The target is a bacterial tautomerase.

Target sequence: MPHLQFEFNRSLTDSDKIEFAEDVRQLFSDVMDTGTDHISISIREYGTYNLSIGRADEPKKGIAVVNADIREGRTMEQRRTLCLGFMDLIEDRWNLPKEQMYVTLTEHKGEDFHLLERYLASWQEGEDPLAD

Starting minibinder sequence: SEVPTEEELAVLNRKLAAVIALIEKYRRRKREGASFDDLEVVLQQIAAALEPAREAAAGSRASRSRVNVVGIRYRTRVYLYNRAREEDRRRQ

Every structure and every verdict on binding here comes from computation, and none from experiment.

What does V69->R/I72->V do to the starting design? Both positions lie in binder helix 3, where V69 rests against target D23, and I72 against target D88 and L89.

Prediction: The variant ranks worse, with no reliable placement on the target. The smaller valine may cover target L89 less well, though arginine could also be at fault.

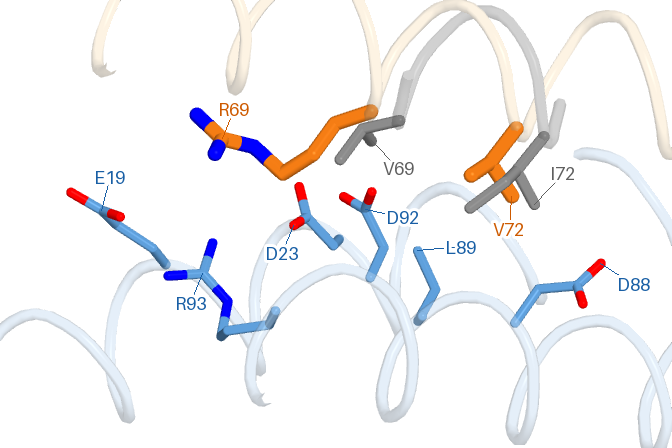
V69->R/I72->V near target D23, D88 and L89, with old side chains in gray, new ones in orange and target residues in blue. In every panel, a dashed line is a polar contact in that particular model; the discussion ignores those that don't recur across predictions.

How does S65->F/Y79->E fare? In helix 3, S65 hydrogen-bonds to target D92, and Y79 lies against target T81.

Prediction: It underperforms the start in silico, and its binding mode is uncertain. Phenylalanine cannot keep the hydrogen bond, and glutamate brings negative charge toward an acidic surface, so either could hurt.

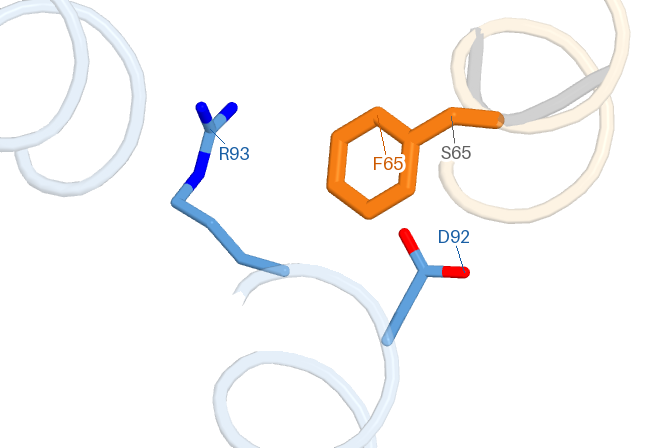
S65->F beside target D92 and R93, with the variant laid onto the earlier pose.

What follows from R27->H/R73->Y? Both arginines form salt bridges with target D30. R27, in helix 1, also hydrogen-bonds to target S29 and the T34 backbone, while R73, in helix 3, leans on target Q26.

Prediction: This is a poorer predicted binder than the start, and no dependable complex emerges. Removing positive charge around target D30 is a plausible cause.

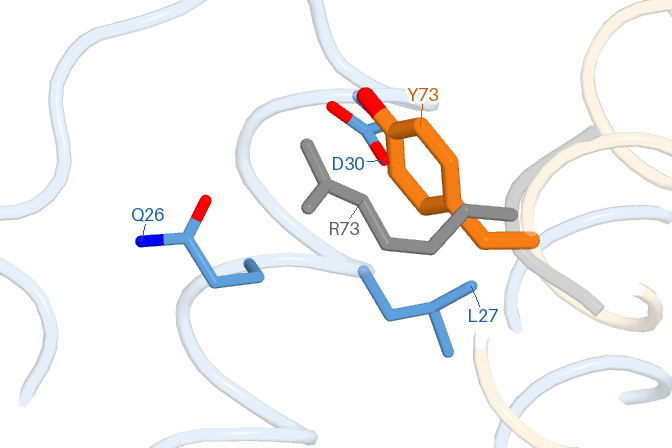
R73->Y near target Q26, L27 and D30, with the variant laid onto the earlier pose.

Where does I23->V/L80->H rank? I23, in helix 1, only grazes target D30, whereas L80, in helix 3, nestles among target V31, E77, Q78 and T81.

Prediction: It comes out behind the start, without a trustworthy pose. Polar histidine may suit leucine's niche poorly, although the mutations are not tested separately.

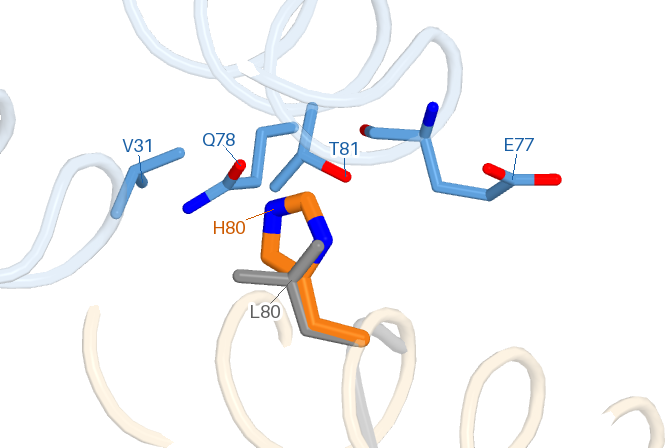
L80->H among target V31, E77, Q78 and T81, with the variant laid onto the earlier pose.

What about K30->V/S65->R/R77->T? K30, in helix 1, brushes target D33. In helix 3, S65 hydrogen-bonds to target D92, and R77 forms a salt bridge with target D30.

Prediction: The variant ranks worse, so the start remains the best design so far. Its pose is too uncertain for contacts to explain why.

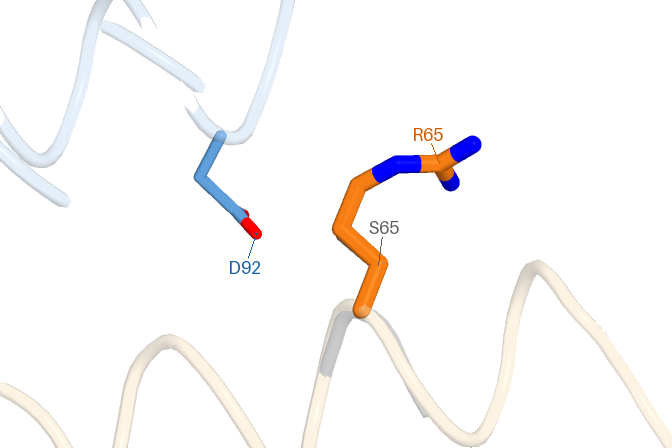
S65->R beside target D92, with the variant laid onto the earlier pose.

What happens with R77->L/R83->A? Binder R77 packs against target D30 and pairs with its charge, while R83, further along helix 3, rests on target E77.

Prediction: It outperforms the start by a wide margin in silico and becomes the best design so far. L77 only grazes target D30, and A83 still meets target E77. Binder R27 now packs against target D30 as R73 ceases to, and binder R31 gains a salt bridge with target D33. Shedding two long, charged side chains may relieve crowding, but neither mutation earns the credit alone.

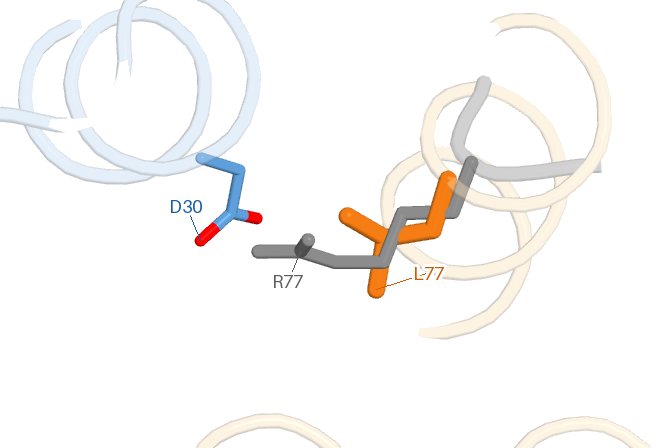
R77->L beside target D30.

How does this design respond to R27->K/N68->R/Y79->T? Binder R27 engages target S29, D30 and T34. In helix 3, N68 hydrogen-bonds to target D92, and Y79 lies against target T81.

Prediction: The variant ranks better, and all three mutations carry forward. K27 keeps the links to target S29 and D30 but not the backbone hydrogen bonds, R68 forms a salt bridge with target D92, and T79 scarcely reaches target T81. The new charge pair may help offset the losses, which include binder R31's bridge to target D33.

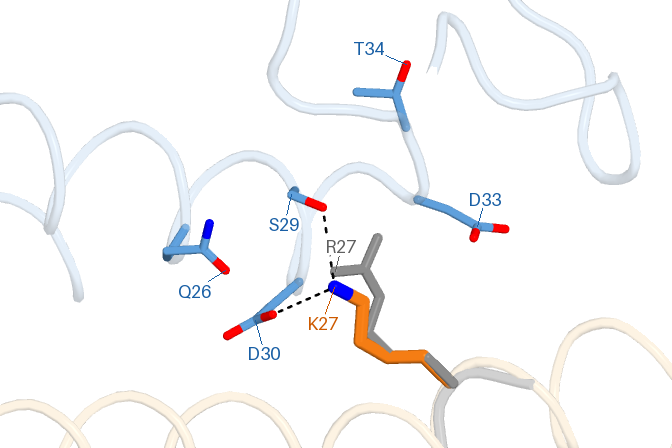
R27->K near target S29, D30, D33 and T34.

What is the effect of R68->N/T76->D? Binder R68 pairs with target D92, and T76, in helix 3, sits against target L27 and T81.

Prediction: These mutations are predicted to destabilize the complex greatly. The binder adopts a different pose, with N68 against target D30, and D76 bridging to target R93 while close to the like charge of target D23. Aspartate is probably hard to accommodate in threonine's partly nonpolar spot.

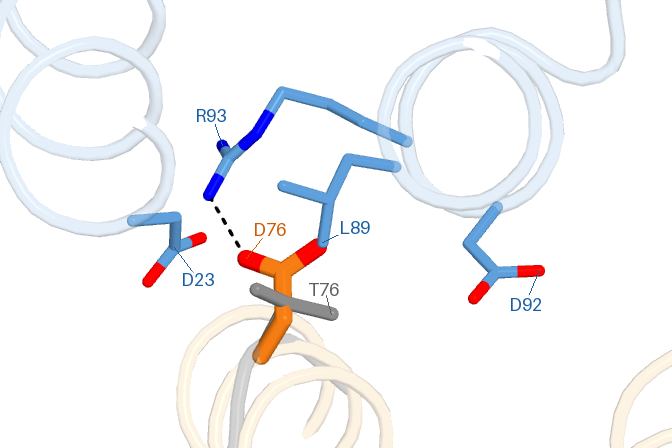
T76->D near target D23, L89, D92 and R93, with the old binder laid onto the new pose.

How does K27->T/A83->G compare with the best design so far? Binder K27 bonds with target S29 and D30, and A83 touches target E77.

Prediction: It falls far behind in the prediction. T27 merely brushes target D33, and G83 hardly reaches target E77, although binder R31 regains its bridge to target D33. Threonine lacks lysine's reach and charge, and glycine may loosen the helix.

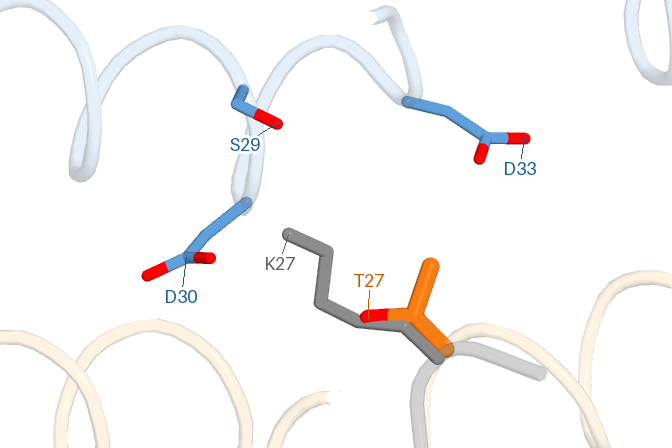
K27->T near target S29, D30 and D33.

What comes of I23->T/I72->V/A83->L? Binder I23 grazes target D30, I72 lies across target D88, L89 and D92, and A83 meets target E77.

Prediction: The result is a much poorer predicted binder with no reliable pose. Both variants containing I72->V lose ground, which hints that isoleucine's bulk matters, though neither isolates it.

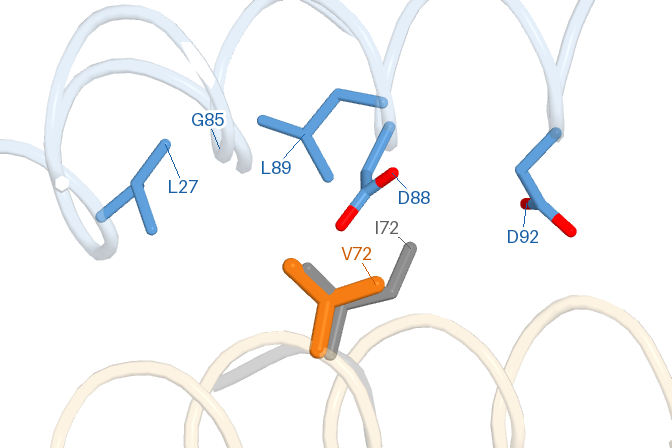
I72->V near target L27, G85, D88, L89 and D92.

What if the mutations are I72->K/L77->H? Binder I72 covers target L89 and the nearby D88 and D92, while L77 lightly touches target D30.

Prediction: The variant ranks far worse. K72 forms a salt bridge with target D92 as binder R68 loses its own, and H77 hydrogen-bonds to target D30. The new polar contacts apparently fail to replace the nonpolar packing on target L89.

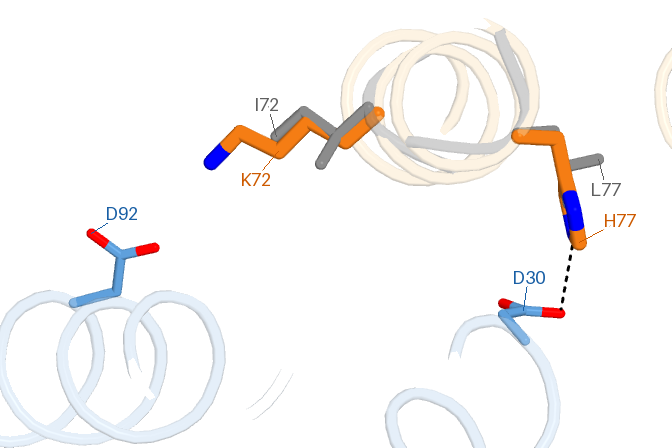
I72->K/L77->H with target D30 and D92, the old binder laid onto the new pose.

Where does K27->N/S65->R/V69->I land? Binder K27 links to target S29 and D30, S65 now only skims target D92, and V69 rests on target D23.

Prediction: It underperforms heavily in silico, and the pose shifts. I69 adds contact with target L89, but N27 offers target D30 only a hydrogen bond, and R65 approaches the positive target R93. The lost salt bridge and the repulsion may both contribute.

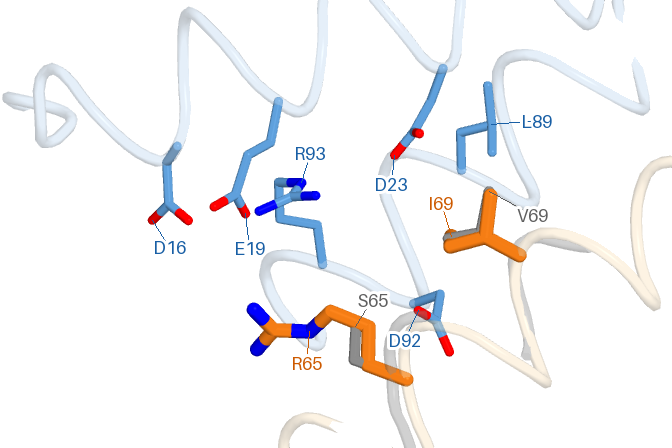
V69->I and S65->R near target D23, L89, D92 and R93.

What does R68->N/R73->K do? Binder R68 pairs with target D92, while R73 hydrogen-bonds to target Q26 and forms a salt bridge with target D30.

Prediction: The pair is predicted to destabilize the complex severely, leaving no dependable pose. Lysine keeps the charge, but may be unable to span target Q26 and D30 as arginine's broad tip does.

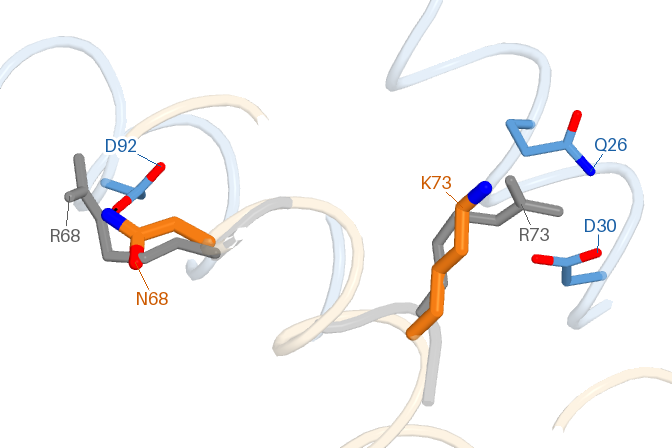
R73->K and R68->N with target Q26, D30 and D92.

How does R68->K/L80->M turn out? Binder R68 lies against target D92 in a salt bridge, and L80 fits among target V31, Q78 and T81.

Prediction: It comes out far behind the best design so far. K68 preserves the contacts with target D92, while M80 touches target E77, Q78 and T81 but no longer V31. Leucine's branched shape may matter, though such modest contact changes do not fully explain the drop.

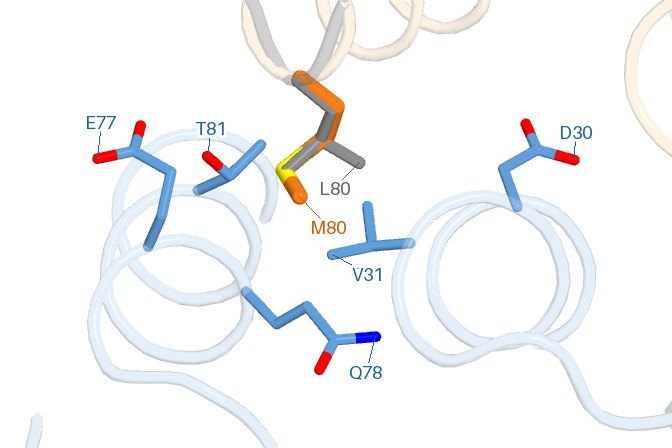
L80->M among target V31, E77, Q78 and T81.

What results from V69->F/T79->L? Binder V69 sits against target D23, and T79 is just within reach of target T81.

Prediction: The variant ranks about level and is not kept. F69 spreads over target D23, Q26 and L89, and L79 packs against target T81. However, binder K27 and R73 lose their hydrogen bonds to target S29 and Q26, so gains and losses may cancel.

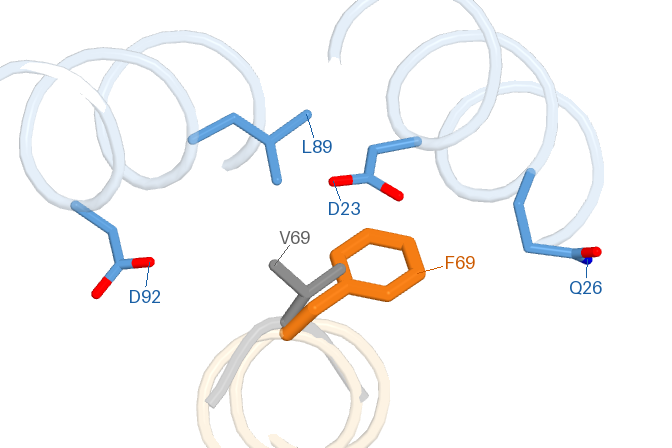
V69->F near target D23, Q26, L89 and D92.

And what about T76->A/T79->S? Binder T76 presses on target L27 and T81, while T79 brushes target T81.

Prediction: It comes out ahead and becomes the best design so far. A76 lightly touches target L27, V31 and T81, and S79 still skims target T81. Binder V69 now packs against target L89, and binder L77 against target D30, suggesting that smaller side chains let helix 3 settle more snugly.

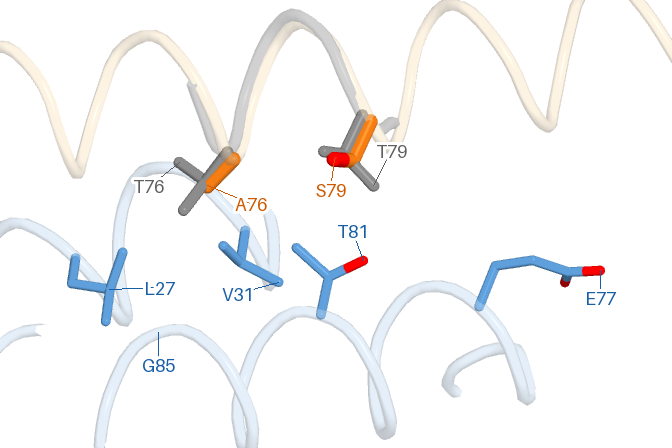
T76->A/T79->S near target L27, V31 and T81.

How does that design take A10->E/R61->S/R68->N? A10, in helix 1, and R61, in helix 3, make no lasting target contact, whereas R68 pairs with target D92.

Prediction: The ranking is essentially unchanged, and the mutations are not carried forward. N68 hydrogen-bonds to target D92, so the salt bridge looks dispensable here. This points toward T76->D and R73->K as the likelier causes of the earlier drops involving R68->N, although the backgrounds differ.

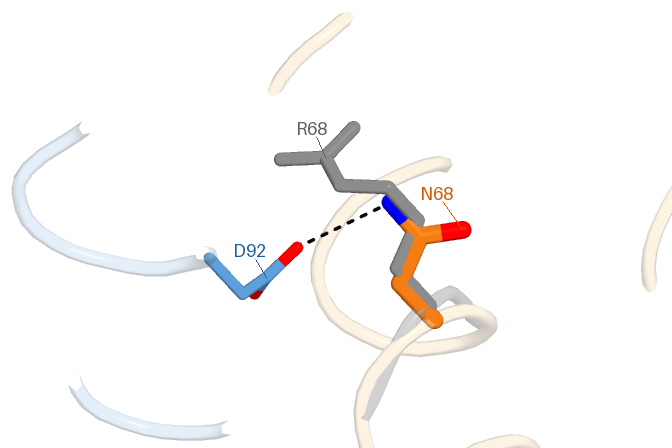
R68->N beside target D92.

What happens with S65->R/R73->S? Binder S65 grazes target D92, and R73 spans target Q26 and D30.

Prediction: This is a poorer predicted binder. S73 hydrogen-bonds to target D30 but gives up the salt bridge and the contact with target Q26. R65 pairs with target D92 yet sits near the positive target R93. New salt bridges from binder K30 and R31 to target E125 and D33 apparently do not compensate.

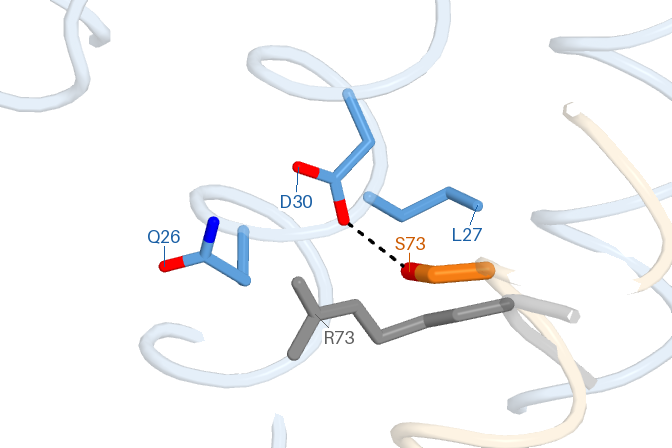
R73->S near target Q26, L27 and D30.

The best design overall carries R27->K/N68->R/T76->A/R77->L/Y79->S/R83->A. It ranks far better than the start, and its interface is predicted with confidence.

Final sequence: SEVPTEEELAVLNRKLAAVIALIEKYKRRKREGASFDDLEVVLQQIAAALEPAREAAAGSRASRSRVRVVGIRYRALVSLYNAAREEDRRRQ

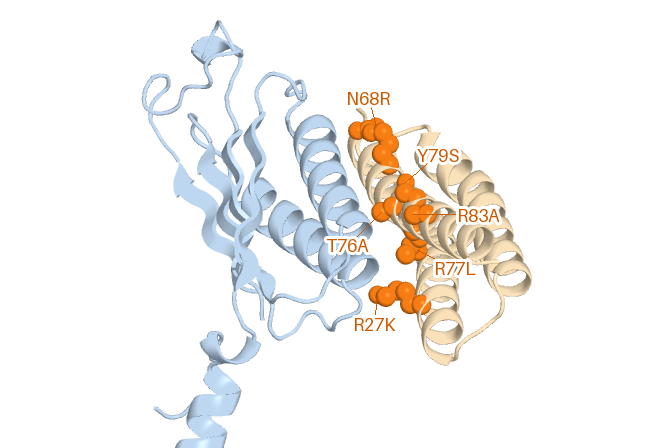
The whole final complex, with the target in pale blue, the binder in pale orange and side chains that differ from the start as orange spheres.

Against this target, the predictions favor a helix with a closely fitting nonpolar face, bordered by positive charges that meet the target's aspartates. Binder I72 covers target D88 and L89, V69 meets target D23 and L89, and L80 sits among target V31, E77, Q78 and T81. Target D30 is best served by lysine or arginine at binder position 27 and by arginine at 73, which also reaches target Q26. Binder K30 pairs with target D33, and either arginine or asparagine at binder position 68 suits target D92.

The predictions also favor small residues at binder positions 76 and 79, leucine at 77 and alanine at 83. They disfavor acidic residues at 76 or 79, bulky ones at 65, short polar ones at 27, glycine at 83, and the replacements tried for I72, R73 and L80, even conservative ones. Because every variant combines mutations, each of these single-position preferences remains an inference.